Biochemist: The target is an outer membrane efflux protein from Desulfobacterales, possibly just one domain of it: MWIFDTFFSRKQVLIPISQSHRSLNRQVCGETKQAFFNAKSSWERIPVAKAAVGQAGESLRIVKNRYDRGLFTITDLLDAEVAVQQSMMNHLKSLHDYKAAATRLSLAAGSMDKI

The starting design is a 90-residue minibinder: SIEEAKKLLEKWVEIAAKQLEAAAPKIPGANESAEALKAAFKESPDKALEVFQQILEKFKNEEGLFRRLSKNYNVFKQELPLLKQMIADS

Here is the predicted structure of the unmutated complex.
Amino acid sequence: MWIFDTFFSRKQVLIPISQSHRSLNRQVCGETKQAFFNAKSSWERIPVAKAAVGQAGESLRIVKNRYDRGLFTITDLLDAEVAVQQSMMNHLKSLHDYKAAATRLSLAAGSMDKI
Amino acid sequence: SIEEAKKLLEKWVEIAAKQLEAAAPKIPGANESAEALKAAFKESPDKALEVFQQILEKFKNEEGLFRRLSKNYNVFKQELPLLKQMIADS
Repeated sequence: MWIFDTFFSRKQVLIPISQSHRSLNRQVCGETKQAFFNAKSSWERIPVAKAAVGQAGESLRIVKNRYDRGLFTITDLLDAEVAVQQSMMNHLKSLHDYKAAATRLSLAAGSMDKI
Repeated sequence: SIEEAKKLLEKWVEIAAKQLEAAAPKIPGANESAEALKAAFKESPDKALEVFQQILEKFKNEEGLFRRLSKNYNVFKQELPLLKQMIADS
């Protein structure tokens, strides 16, 4: 009696669970691969955004020196300051995007561990 | 971080105030508008956005000032929701 209950119950439960599990597993695997690519892509953007901050900062330094010598206007200085602000915002955004992508990857990988 | 996001918002307001202050020798009321904008930001970033829009209306006939303030206002308006989202996500 217990052999039939164990054997047939596992077969019946395994077949429906296995079919549902295979469909869910393929969906989770695809989501994890996409999450990994997104995390990698956003991580690679961080140094690019940081380099842009450095470039804008160097330009501001040059513009400020020319402003202090009376060669550039206050408007030129303020325009350079705006460019630095945009580059710093973009760098901050790239860090935040990576944190979000890494979290999504962790959640997707955890779902794969649940079969 | 949250502190970095707040500093960036503060810097946007400082730049806009400096643009108004730079115009003040030729444009009456610009210094008062700069102080109003800084005071509004101390209250909240949303209040600063409202006051900034009012400043644009006040100076819409000052072509050079209006053009520069409009650029800065558009950036502030676009970036404020994104910074709020970053703060909420942290």

Where do they meet?

Structural biologist: Binder helices 1 and 4 lie along a helical stretch of the target, from Ile74 to His96. Leu78 and Val82 lie toward one end, Gln85 in the middle, and Met88, Met89 and Leu92 beyond. All structures and binding effects here are computed, not measured. Each mutant is compared with the reference, the best design so far.

Biochemist: True or false: with A5M, the binder no longer binds as well as the reference.

Structural biologist: False; it is predicted to bind better. Ala5, in helix 1, hardly reaches the target's Leu92, whereas methionine rests against both Leu92 and Met89. Covering that greasy surface probably outweighs a lost hydrogen bond from binder Asp89 to target His96. The swap stays.

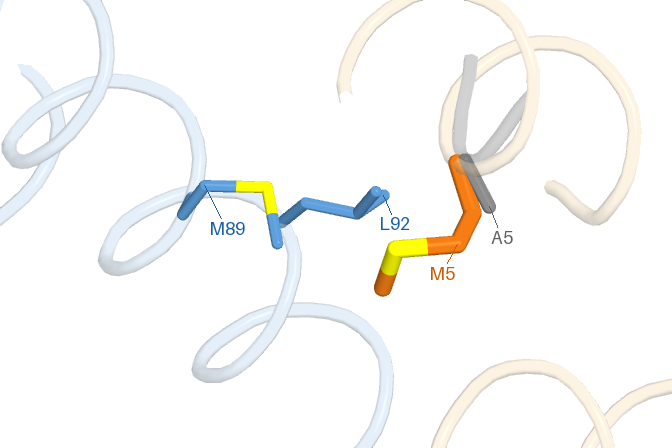
A5M beside target Met89 and Leu92, with the old side chain gray, the new one orange and target residues blue. Only one of the repeated predictions is pictured each time, with dashes for its possible hydrogen bonds; the description keeps to bonds found in a majority of the models.

Biochemist: Does I15Y with K18E weaken binding?

Structural biologist: Yes, severely, in the prediction. In helix 1, Ile15 touches the target's Glu81 and Gln85, and Lys18 its Leu78. The mutant has no reliable pose, so bulk at 15 and a negative charge near Glu81 are only suspects.

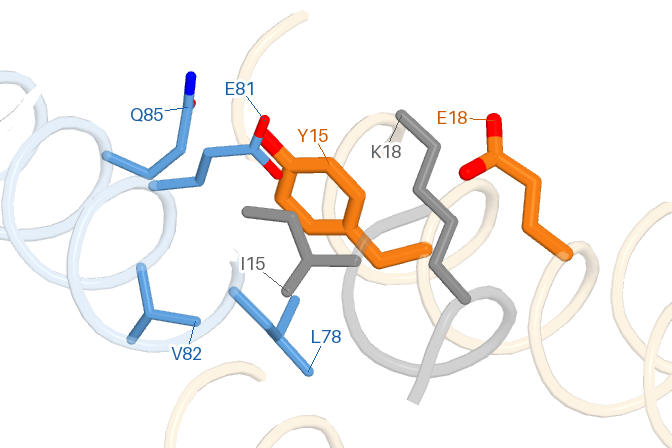
I15Y and K18E with target Leu78, Glu81, Val82 and Gln85.

Biochemist: Good or bad for binding: L8K?

Structural biologist: Very bad, by the computation. Leu8 nestles among the target's Met88, Met89 and Leu92, and with lysine no convincing complex emerges. Burying a charge in that hydrophobic patch is probably too costly.

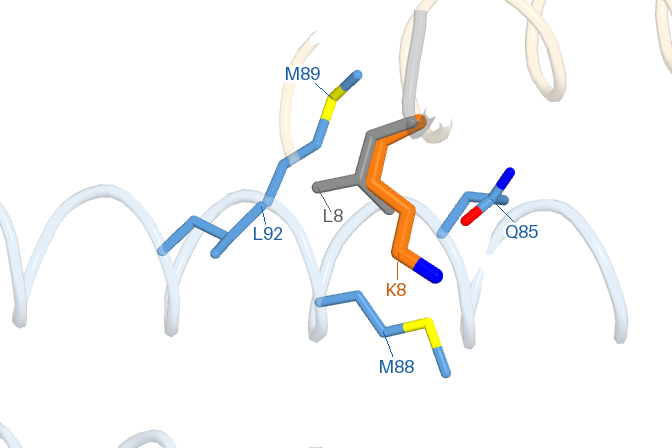
L8K with target Gln85, Met88, Met89 and Leu92.

Biochemist: Is the S1M version a better binder than the reference?

Structural biologist: Yes, it's predicted to be the better binder. Ser1, in the loop at the binder's tip, only grazes target Leu92. Methionine spreads over Leu92, Leu95 and His96, apparently extending the nonpolar interface. It joins A5M in the reference.

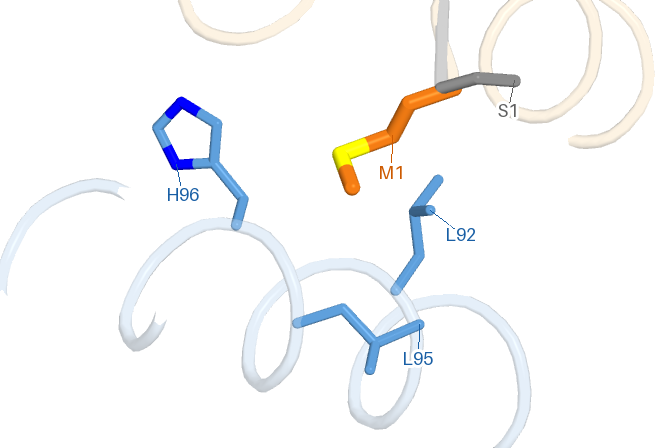
S1M with target Leu92, Leu95 and His96.

Biochemist: True or false: with K58I and E79Q, the binder falls short of the reference.

Structural biologist: True, predicted binding is far weaker. Position 58, in helix 3, has no stable target contact either way. Glu79, in helix 4, forms a salt bridge with target Lys93; neutral glutamine loses it but still touches Met89. Binder Trp12 and Ile15 also leave target Val82. The lost charge pair may matter, but the swaps come together.

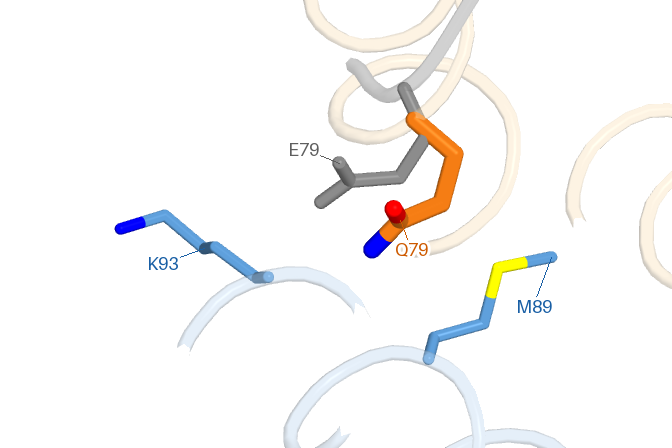
E79Q with target Met89 and Lys93.

Biochemist: Does K58I alone weaken binding?

Structural biologist: Yes, the model says it does. Neither lysine nor isoleucine holds on to the target, so contacts don't explain it. The loss is smaller than the pair's, suggesting that E79Q adds harm in this background.

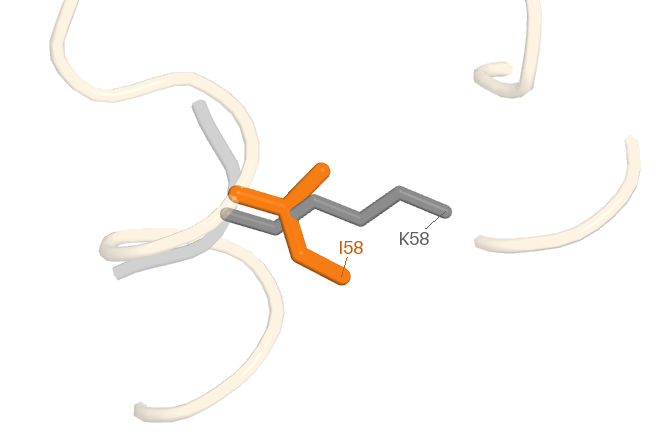
K58I, with no target residue near enough to draw.

Biochemist: Good or bad: L8E with I15L?

Structural biologist: Predicted to be very bad. Glu8 hydrogen-bonds to target Gln85 and still touches Met89, but gives up Met88 and Leu92. Leu15 keeps isoleucine's partners, target Glu81, Val82 and Gln85. Given L8K, I suspect the charge at 8, though I15L isn't cleared.

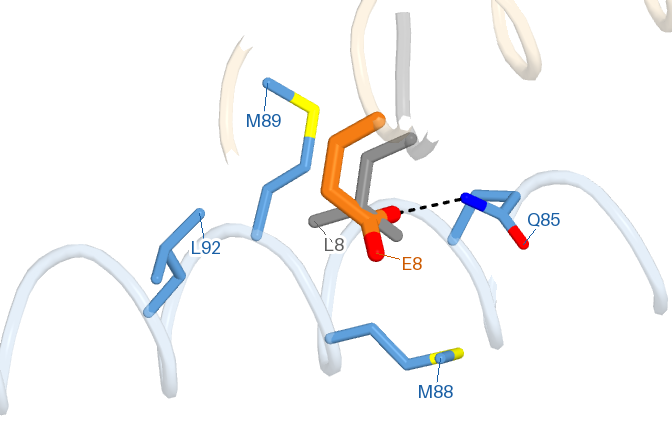
L8E with target Gln85, Met88, Met89 and Leu92.

Biochemist: Does the version with L8F and W12Y outdo the reference?

Structural biologist: No, it's computed to be a much poorer binder. Leu8 normally fills the hydrophobic patch, while Trp12, a turn along, covers target Val82, Gln85 and Gln86. The mutant can't be placed with confidence. A rigid ring may fit badly at 8, but either swap could be responsible.

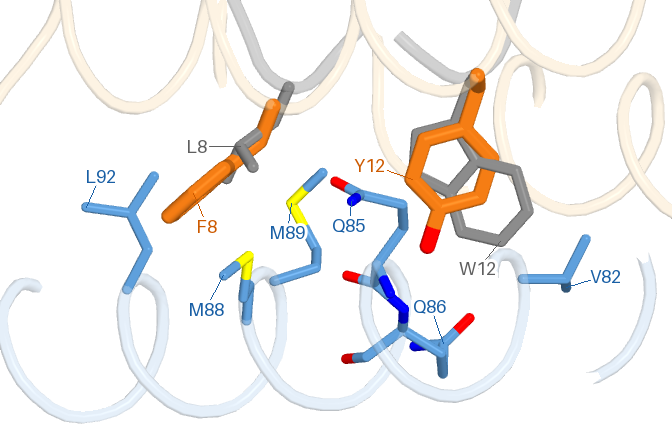
W12Y and L8F with target Val82, Gln85, Gln86, Met88, Met89 and Leu92.

Biochemist: True or false: with R68H, the binder no longer matches the reference.

Structural biologist: True, it is expected to bind less well. Arg68, in helix 4, touches target Thr75 and forms a salt bridge with Asp79. Histidine keeps Thr75 but offers Asp79 only a hydrogen bond. Despite gains elsewhere, binder Met1 loses target His96, and Met5 loses Met89 and Leu92, so the cost may lie partly at that distant end.

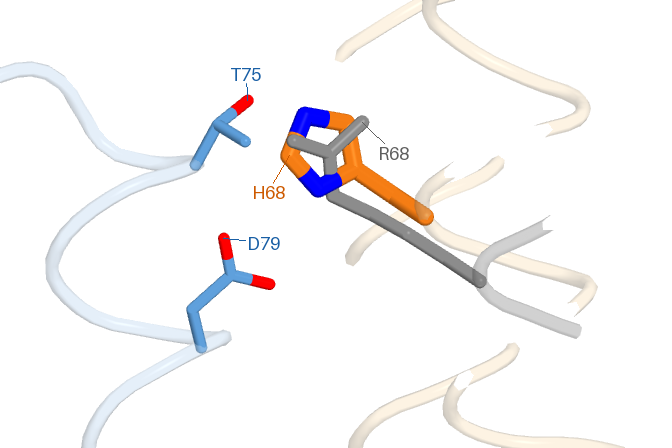
R68H with target Thr75 and Asp79.

Biochemist: Does A22I weaken binding?

Structural biologist: Yes, the predicted drop is large. Ala22, in helix 1, touches target Ile74; isoleucine reaches Leu78 too, while binder Glu79 loses contact with target Lys93. Extra hydrophobic contact doesn't explain a loss, but the branched side chain may nudge the binder out of position.

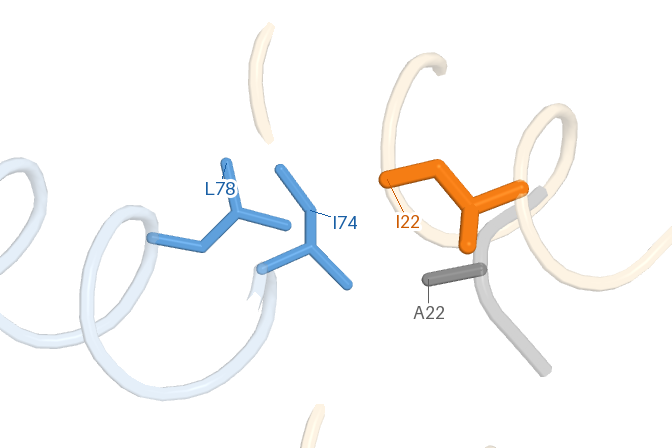
A22I with target Ile74 and Leu78.

Biochemist: Good or bad for binding: M86F?

Structural biologist: Very bad, as modelled. Both side chains, in helix 4, lie against target His96. With phenylalanine, though, binder Met5 loses target Leu92, and the salt bridge from binder Glu79 to Lys93 breaks. Perhaps flexible methionine fits where a ring displaces its neighbours.

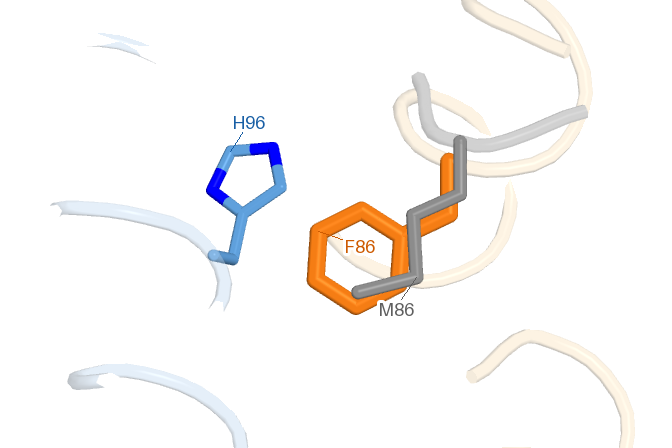
M86F with target His96.

Biochemist: Is the version with W12Q and R68H better than the reference?

Structural biologist: Yes, it's predicted to bind better, and both swaps are kept. Gln12 retains target Gln85 and trades tryptophan's Val82 and Gln86 for Met89. His68 touches target Thr75 and hydrogen-bonds to Asp79. The binder's Leu8 backbone gains a hydrogen bond to target Gln85, Leu9 reaches Met89 and Ile15 reaches Leu78, although the Lys93 salt bridge goes. Since R68H alone hurts, W12Q seems to make the difference, perhaps by letting helix 1 settle closer. Whether it needs His68 is unknown.

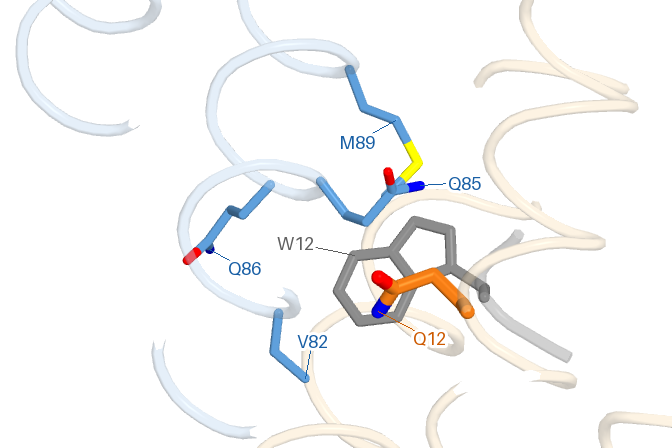
W12Q with target Val82, Gln85, Gln86 and Met89.

Biochemist: True or false: with K18R, the binder no longer binds as well as the reference.

Structural biologist: False; predicted binding is about equal. Arginine keeps lysine's contact with target Leu78 and adds a salt bridge to Glu81, while binder Ile15 loses target Val82. These may cancel, or an exposed salt bridge may be worth little. Lys18 stays.

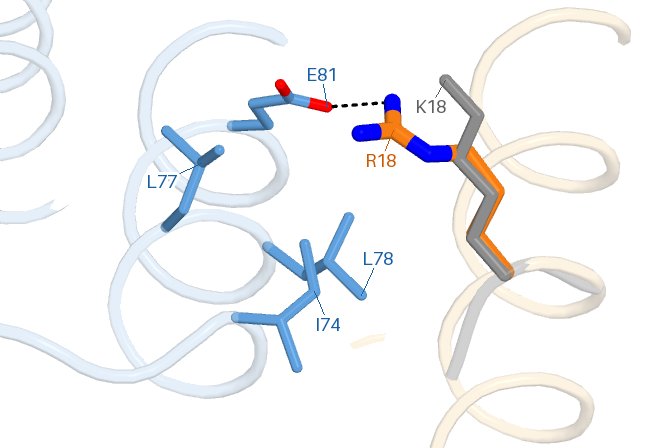
K18R with target Ile74, Leu77, Leu78 and Glu81.

Biochemist: Does K71Y with E79L weaken binding?

Structural biologist: No, modelled binding looks unaffected. Lys71, in helix 4, just brushes target Asp79, whereas tyrosine leans on Val82 and hydrogen-bonds to Gln86. Leu79 touches target Met89, as glutamate does. However, binder Met5, Leu9 and Gln12 all lose Met89, possibly offsetting the gains. Neither swap is kept.

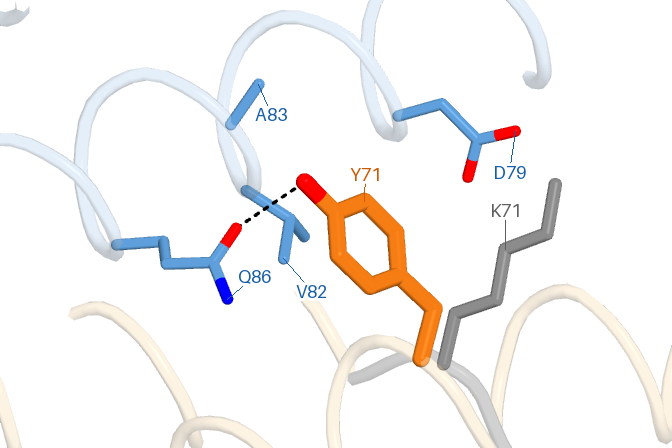
K71Y with target Asp79, Val82, Ala83 and Gln86.

Biochemist: Good or bad: E79Q on its own?

Structural biologist: Neither, in the prediction, so the reference stands. Glutamine keeps target Met89 and adds a hydrogen bond to Asn90. In this reference, binder Glu79 already lacks its salt bridge to target Lys93, which may be why removing the charge now costs nothing apparent.

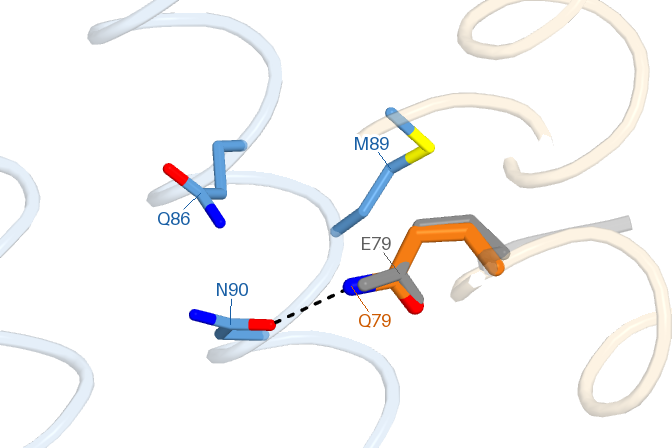
E79Q with target Gln86, Met89 and Asn90.

Biochemist: Is the I15F version a better binder than the reference?

Structural biologist: No, it's predicted to be poorer. Ile15 touches target Leu78, Glu81 and Val82; phenylalanine swaps Leu78 for Gln85. Exchanging a hydrophobic partner for a polar one probably suits the ring poorly, and the mutant carrying Tyr15 also fares badly.

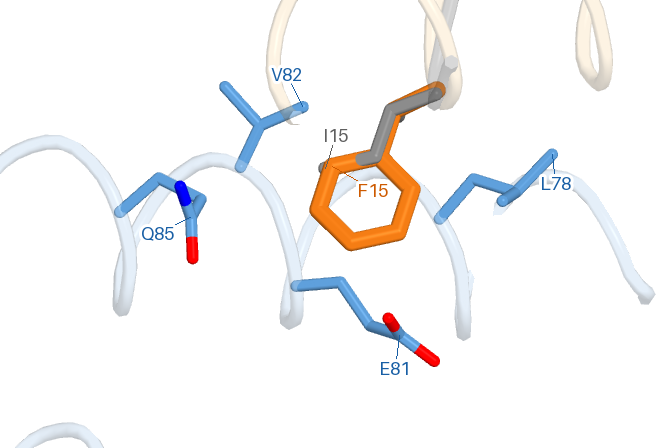
I15F with target Leu78, Glu81, Val82 and Gln85.

Biochemist: Which design is best overall?

Structural biologist: The one with S1M, A5M, W12Q and R68H, which has a confidently modelled interface and is predicted to bind far better than the start: MIEEMKKLLEKQVEIAAKQLEAAAPKIPGANESAEALKAAFKESPDKALEVFQQILEKFKNEEGLFRHLSKNYNVFKQELPLLKQMIADS

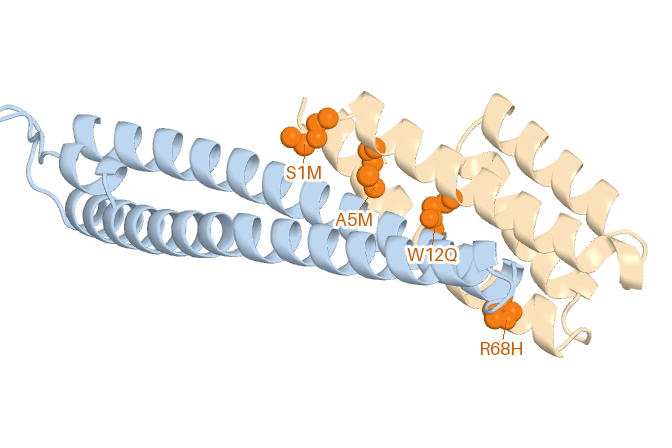
The final complex, with the target pale blue, the binder pale orange and side chains that differ from the start as orange spheres.

Biochemist: So what does this target want from a binder?

Structural biologist: The predictions favor flexible or aliphatic nonpolar side chains over the target's surface from Met88 to His96. On the binder, that means leucine at 8, against Met88, Met89 and Leu92, with methionines at 1, 5 and 86. Further along, they favor isoleucine at 15 against target Leu78 and Val82, and a small residue at 22. Glutamine at 12, beside target Gln85, works together with histidine at 68, which hydrogen-bonds to target Asp79. Binder positions 18, 71 and 79 look more tolerant in the final background, where added polar contacts bring no clear gain.

The predictions argue against charge at 8, aromatic rings at 15 or 86, isoleucine at 22 or 58, and histidine at 68 while Trp12 remains. A new contact has to be weighed against those it disturbs elsewhere.